User: How does a small helical binder grip a surface where greasy side chains lie among charged ones, without leaving a buried charge unpaired? The target is the putative damage-inducible protein DinB from Sediminibacterium, or possibly one domain of it, and the binder has 65 residues.

Target: MVWGVENNMKEKEKIAALFEAFYGGDCWIGLNFKQAIEGVNENLAAKSLGEGHNSIWQLVSHLIYWRKTVLIRLVGVLGTPSMSDFYQPAHTDRQAWEEVLAQFRDVQEELVKVIRQFPEEKMDEPSPMKSQTYYQLLTGCLQHDAYHMGQIILLKKML

Starting binder: NIKEEFKELLEELFKKAEKLSNPYARYAIIAIIKDLIRDYAYLDDEFLEEAMEFIKELIEILKKQ

Co-folded model of the target and the binder:
């Protein structure tokens, strides 16, 4: 038995809170996603350092891709979403950029909702990627977020 | 023909998801279905076949629940 109410918080609730903090809350790494993307219009988002380098747009699409992948794995399937990884459309106008940001918000909200309902007893069970547990899947996604946030911030400063 | 098979598989997946008592699985499958519907209009036949195999795998997983 764990002493004190605050010490009884479930891992799913702690993980969900970290995902919420990353998107728009008090994020430990000092910046959240909404702050990172602030002031990035469609022209800046579509720029890259050159051939073979990802744009901010592609990095946001990559974050969407992996949230969708995590959702798939949480139901026990080792699969990939129907979108292309690092996707950037041929027409990078303002409406398309706003749509990408809305897609990120939507998949973020969906993922948090699923995490809050995820069975606590499954956290230490192997995921569909047998080398990692469901806990490692979720916390790995948080690490992945931090890694690519660094890339987005750097591109924002360099372009 | 292939588009009709895709629709039938998606309808089957949706019906199974609605019957799930487990909220996290139901929410996750519904989110996946929304993505498939959004992307459907832009998929050629090869990607439709890949999507159908994915849907079949989801259906098999749900049969075990």
């Amino acid at each position: 038995m764990v002493w004190g109410v605050e010490n009884n918080m479930k891992e799913k609730e702690k993980i969900a809170a970290l995902f919420e903090a990353f998107y728009g809350g008090d994020c430990w790494i000092g910046l959240n996603f909404k702050q990172a993307i602030e002031g990035v219009n469609e022209n800046l988002a579509a720029k890259s350092l050159g051939e073979g380098h990802n744009s901010i747009w592609q990095l946001v699409s990559h974050l969407i891709y992996w949230r969708k992948t995590v959702l798939i794995r949480l139901v026990g399937v080792l699969g990939t979403p129907s979108m292309s990884d690092f996707y950037q459309p041929a027409h990078t106008d303002r409406q398309a950029w706003e749509e990408v940001l809305a897609q990120f918000r939507d998949v973020q909200e969906e993922l948090v909702k699923v995490i809050r309902q995820f069975p606590e007893e499954k956290m230490d069970e192997p995921s569909p990627m047998k080398s990692q547990t469901y806990y490692q899947l979720l916390t790995g996604c948080l690490q992945h977020d931090a890694y690519h946030m660094g890339q987005i911030i750097l591109l924002k400063k360099m372009l | 023909n292939i588009k009709e098979e895709f629709k039938e598989l998606l309808e089957e997946l949706f019906k199974k998801a609605e019957k799930l008592s487990n909220p996290y699985a139901r929410y996750a499958i519904i989110a996946i279905i929304k993505d498939l519907i959004r992307d459907y209009a832009y998929l050629d036949d090869e990607f439709l076949e890949e999507a159908m195999e994915f849907i079949k795998e989801l259906i098999e997983i749900l049969k075990k629940q």

Model: The binder's second helix lies across the target's hydrophobic I72, V75 and V114, with target K68 and E110 alongside, while its third helix covers target V77. All structures and binding outcomes here are computed predictions, not measurements.

User: What does the binder substitution I32->A do?

Model: The mutant ranks far worse than the start. Binder I32 rests against target I72 in the middle of the interface, and with alanine the model finds no reliable binding arrangement. A methyl group is probably too short to fill that hydrophobic space.

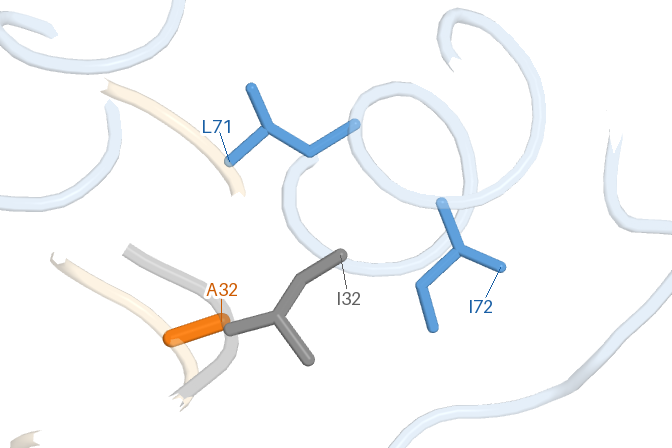
I32->A overlaid on the earlier pose near target L71 and I72, with the old side chain gray, the new one orange and target residues blue. Here and below, any dashes link polar atoms that lie close in one sampled model; the description keeps to bonds found in a majority of the models.

User: And A25->L?

Model: Predicted affinity rises sharply. Binder A25, early in the second helix, only grazes target V75, whereas leucine reaches far enough to sit against it, plausibly burying more nonpolar surface. This mutant becomes the working design.

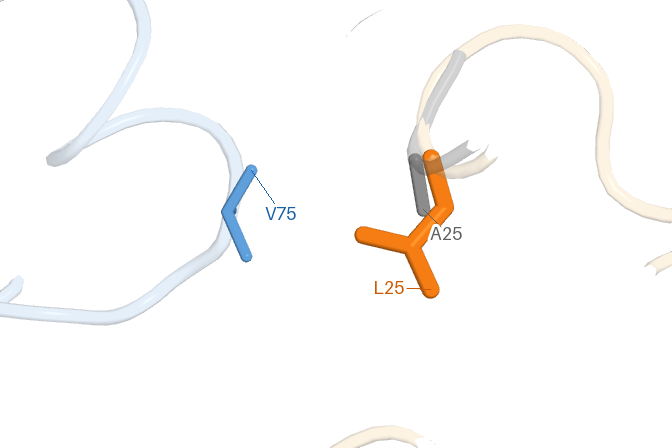
A25->L beside target V75.

User: What about Y27->S/D35->F?

Model: It ranks far worse than the working design. Binder Y27 lies against target K113 and Q117, and binder D35 forms a salt bridge with target K68. The mutant has no dependable modelled placement, and the two substitutions cannot be judged separately.

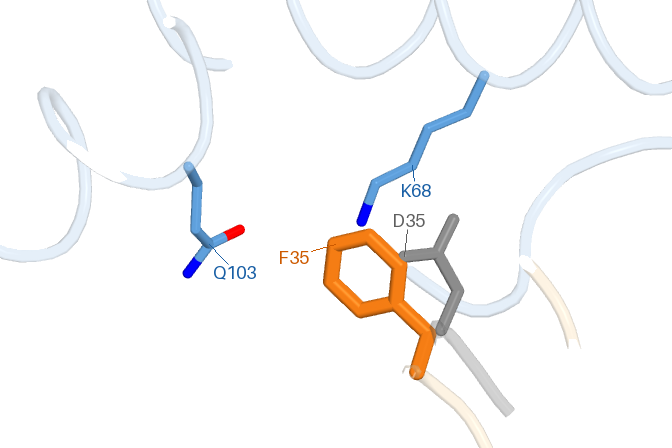
D35->F overlaid on the earlier pose near target K68 and Q103.

User: How does Y27->S/I29->F/D35->H/E57->Q fare?

Model: Predicted binding is greatly reduced. Binder S27 still touches target K113 and hydrogen-bonds to Q117, F29 keeps the contact with target V75, and Q57 only brushes target V77. Binder H35 gives up the salt bridge but touches target K68 and V107 and hydrogen-bonds to E110. Elsewhere, binder Y24 loses target V114 and binder F54 loses V77, while binder I32 and R38 gain partners. These mixed shifts single out no cause.

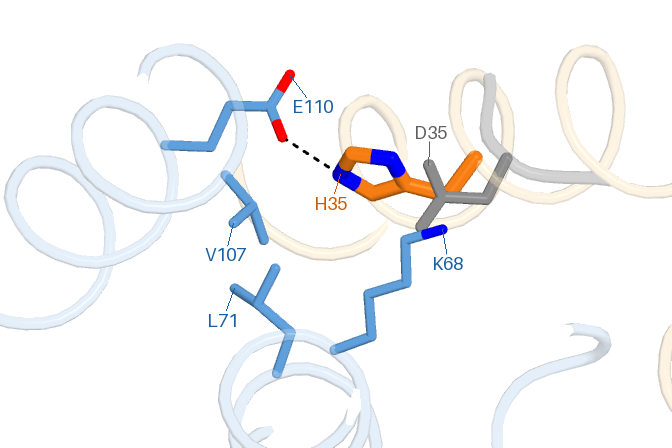
D35->H among target K68, L71, V107 and E110.

User: What happens with K34->L/E57->Q?

Model: By the model, this mutant is far less likely to bind, and its position on the target is uncertain. Leucine cannot reproduce binder K34's salt bridge with target E110, which may matter, but binder E57, next to target V77, changes too.

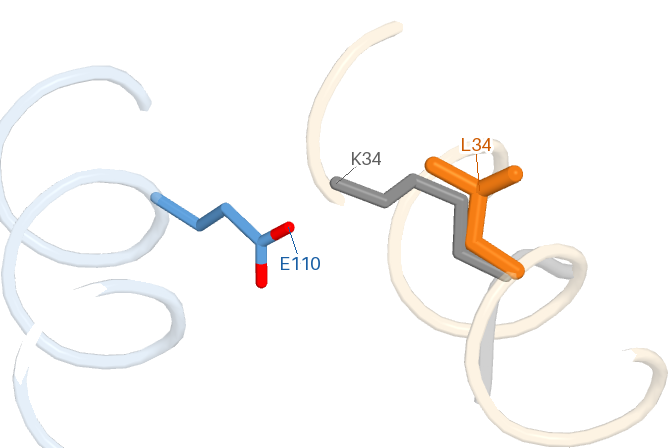
K34->L overlaid on the earlier pose near target E110.

User: And R38->I?

Model: It ranks worse. Binder R38 sits near target K68, another positive charge, and isoleucine removes that pairing while making no lasting contact of its own. The contacts do not explain the drop, though a β-branched residue may suit the helix less well.

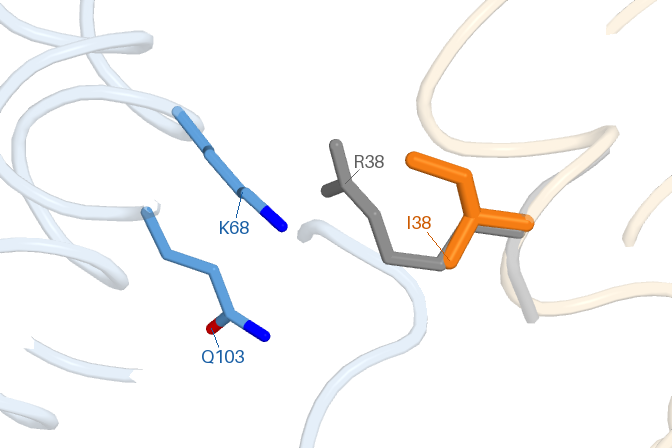
R38->I near target K68 and Q103.

User: What does Y24->H/D39->V do?

Model: Predicted affinity falls steeply, and no convincing complex emerges. In the working design, binder Y24 spreads over target V114, Q117, F118 and P119, and binder D39 hydrogen-bonds to target S82. Histidine offers a smaller ring and valine has no hydrogen-bonding side chain, so either could contribute.

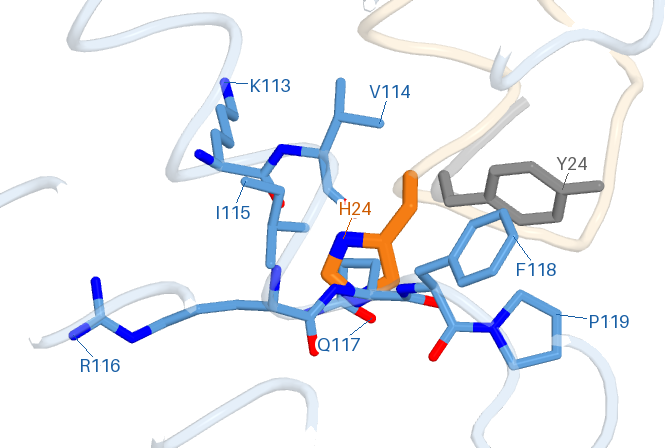
Y24->H overlaid on the earlier pose near target K113 through P119.

User: How about Y27->F/L36->M/E57->F/I61->F?

Model: The mutant ranks far worse, with no trustworthy placement. Binder Y27 loses its hydroxyl near target K113 and Q117, and L36 has only a glancing contact with target S82 to begin with. Binder positions 57 and 61 both face target V77, where two new rings might crowd each other, although nothing isolates that effect.

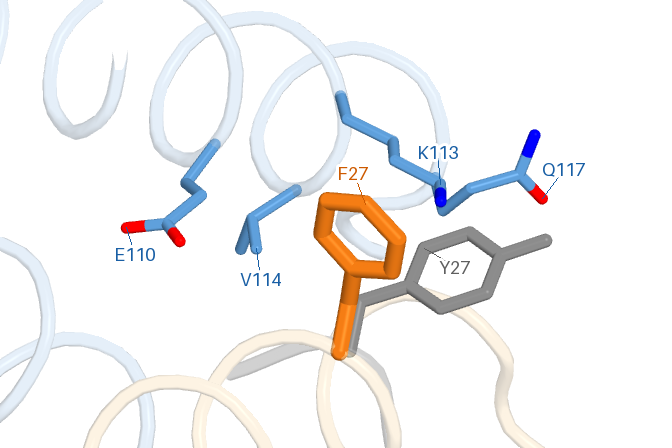
Y27->F overlaid on the earlier pose near target E110, K113, V114 and Q117.

User: And D39->W?

Model: Predicted binding is strongly reduced. The tryptophan reaches target M83 and Y87, but the aspartate's hydrogen bond to target S82 disappears. Binder R38 gains a salt bridge with target D106, while binder L58 comes away from target V77. The bulky ring may be shifting the binder's seating at more cost than its contacts repay.

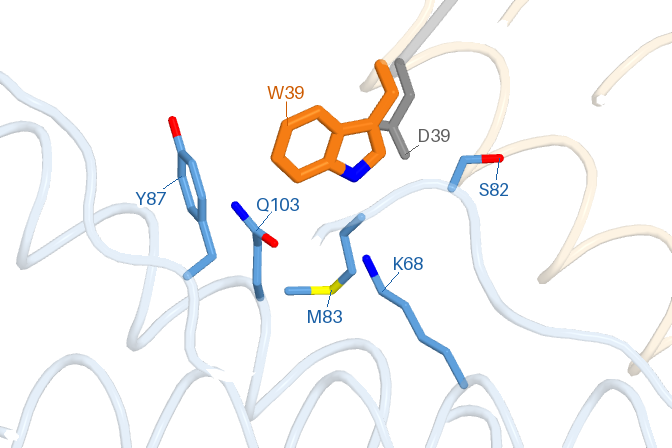
D39->W among target K68, S82, M83, Y87 and Q103.

User: What comes of Y42->E/F47->Q?

Model: This mutant ranks better and becomes the working design. Neither binder position, at the end of the second helix and early in the third, holds a persistent target contact before or after. Polar side chains may suit these spots better than aromatic ones, but the contacts leave the gain unexplained.

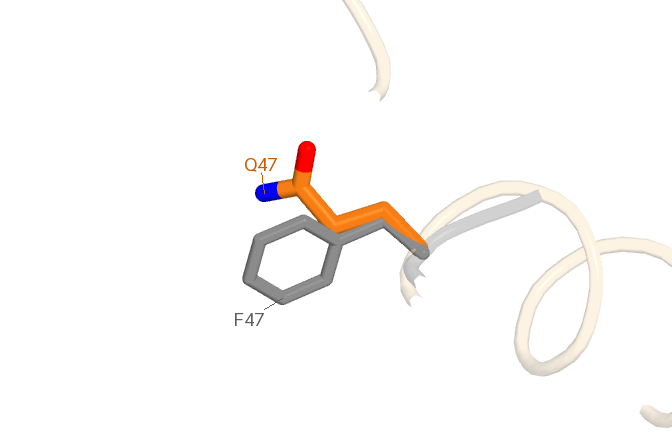
F47->Q, with no target residue close enough to be drawn.

User: And Y27->N/L43->F?

Model: It is much less likely to bind, by the model, which cannot settle on a complex. Asparagine removes binder Y27's ring from target K113 and Q117, while phenylalanine enlarges binder L43, a loop residue that just skims target S82. Their effects are not separable here.

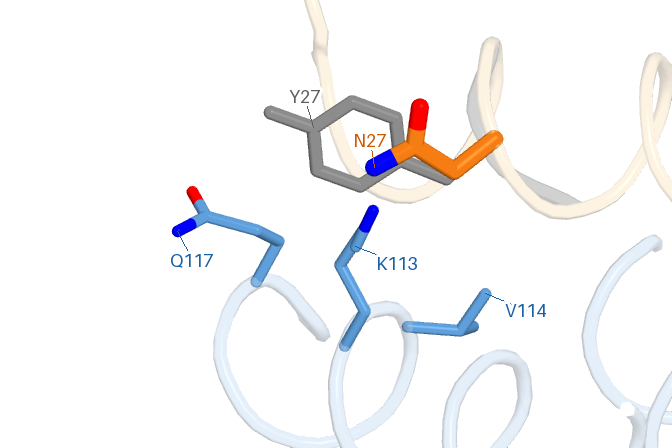
Y27->N overlaid on the earlier pose near target K113, V114 and Q117.

User: What about I2->V/I29->F/D35->F/E57->Q?

Model: Predicted affinity rises, and all four are carried forward. Binder D35 pairs with target K68 but also lies near the like-charged E110, whereas F35 nestles against target K68, L71 and I72. Binder A31 and I32 now reach L71 too, suggesting a more continuous hydrophobic patch, although binder D39 lets go of target S82. Binder Y24 trades target V114 for K122, F29 stays on V75, Q57 hardly meets V77, and V2 is away from the interface. The earlier poor result with D35->F therefore seems to depend on its context.

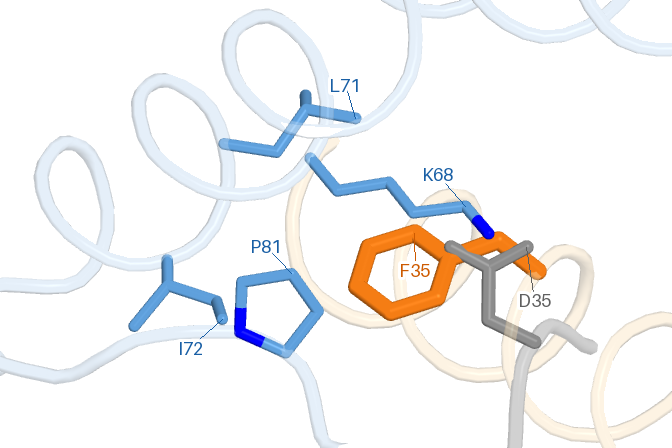
D35->F among target K68, L71, I72 and P81.

User: How does F29->V/E42->A/L43->W/F54->R fare?

Model: It ranks far worse, and the model cannot place it with confidence. In the working design, binder F29 touches target V75, E42 now touches target M83 and hydrogen-bonds to Y87, L43 meets target S82 and M83, and F54 covers target I72. Putting arginine against that hydrophobic isoleucine is one plausible liability among several.

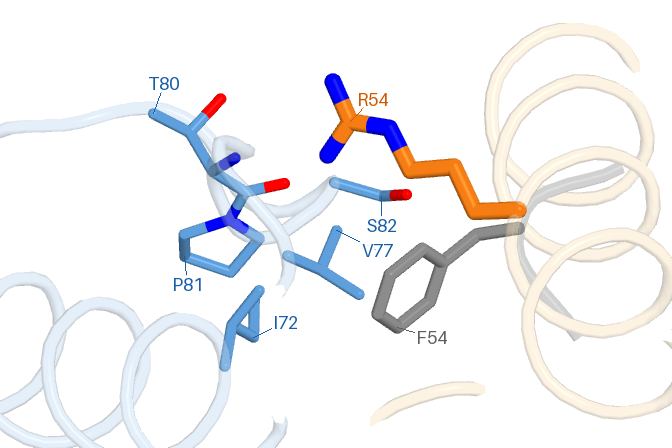
F54->R overlaid on the earlier pose near target I72, V77, T80, P81 and S82.

User: And N22->K/Y27->N/I33->V/F54->L?

Model: Predicted binding is improved, making this the working design. Binder N27 gives up the tyrosine's contact with target V114, keeps K113 and hydrogen-bonds to Q117, so a ring is not required there. Binder L54 still covers target I72, and L58 and I61 regain target V77, perhaps because leucine lets the third helix settle closer. Binder Q47 gains a backbone hydrogen bond with target S82, while K22 and V33 make no consistent contact. The credit belongs to the set.

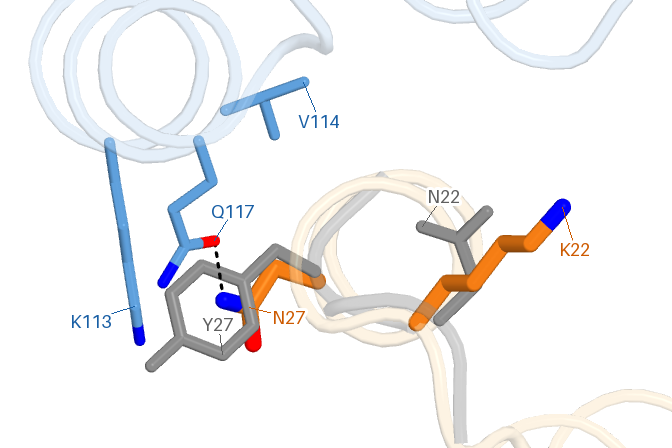
Y27->N and N22->K, shown with target K113, V114 and Q117.

User: What does F35->D do?

Model: Predicted affinity falls. Aspartate restores the salt bridge with target K68, and binder D39 regains its hydrogen bond to target S82, but position 35 loses target L71 and I72. Binder A31 also leaves L71, and binder K34 and R38 lose salt bridges with target E110 and E99. This lone substitution shows that phenylalanine is favored in this design, probably because it covers the hydrophobic patch.

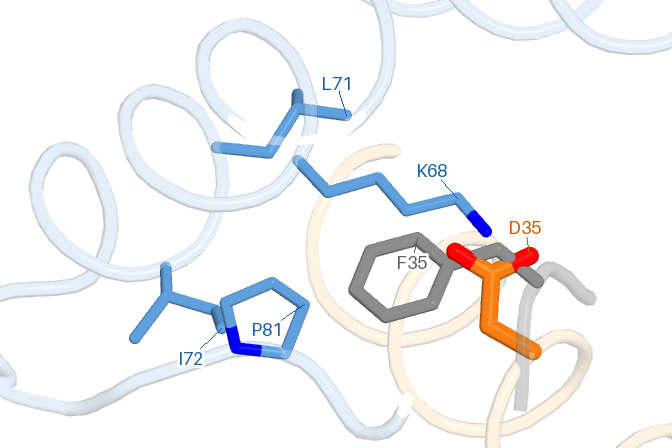
F35->D among target K68, L71, I72 and P81.

User: And A31->R?

Model: The mutant ranks far worse. Binder A31 fits against target L71 and E110, while arginine forms a salt bridge with E110 but loses L71. Binder N27 also loses target K113, and binder D39 and E42 lose target M83. The long side chain seems to disturb the fit along the helix.

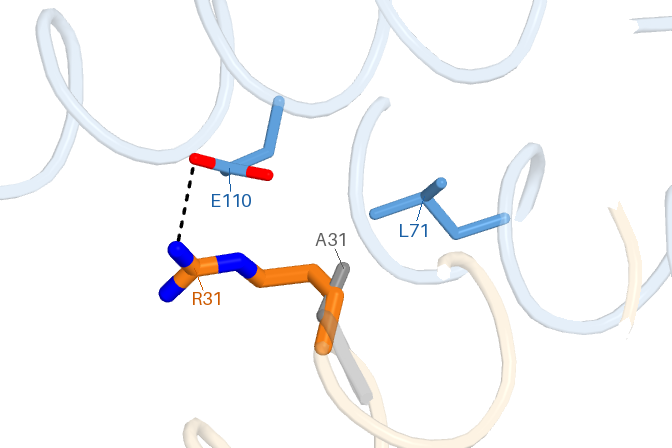
A31->R beside target L71 and E110.

User: Which design comes out best overall?

Model: The working design, which ranks far better than the start and has a confidently predicted interface. It carries I2->V/N22->K/A25->L/Y27->N/I29->F/I33->V/D35->F/Y42->E/F47->Q/F54->L/E57->Q.

Final binder: NVKEEFKELLEELFKKAEKLSKPYLRNAFIAIVKFLIRDYAELDDEQLEEAMELIKQLIEILKKQ

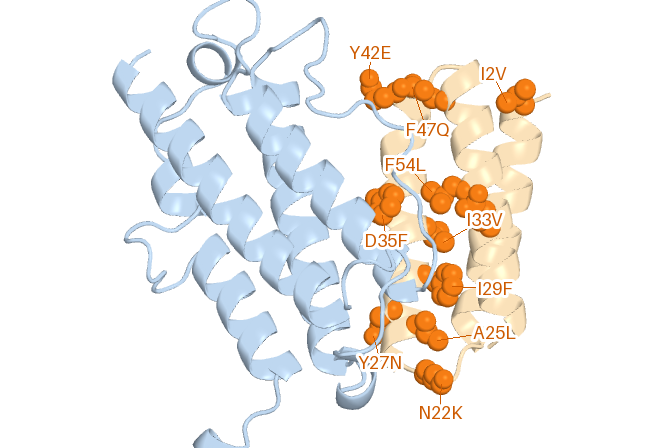
The whole final complex, with the target pale blue, the binder pale orange and side chains that differ from the start as orange spheres.

User: So what does this target want from a binder?

Model: The predictions favor a hydrophobic center over target L71, I72 and V75, with leucine at binder 25, isoleucine at 32, phenylalanine at 35 and a small residue at 31. Single substitutions support each of these choices. The evidence is less direct for binder F29 on target V75, L54 on I72, L58 and I61 on V77, and Y24 against the target's Q117 to P119 stretch.

Around that center, the best model places polar partners: binder N27 with target Q117, K34 with E110, R38 with E99 and D106, D39 with K68, and E42 with Y87. The predictions argue against shrinking binder 32, putting isoleucine at 38 or tryptophan at 39, and trading hydrophobic contact at 31 or 35 for a salt bridge.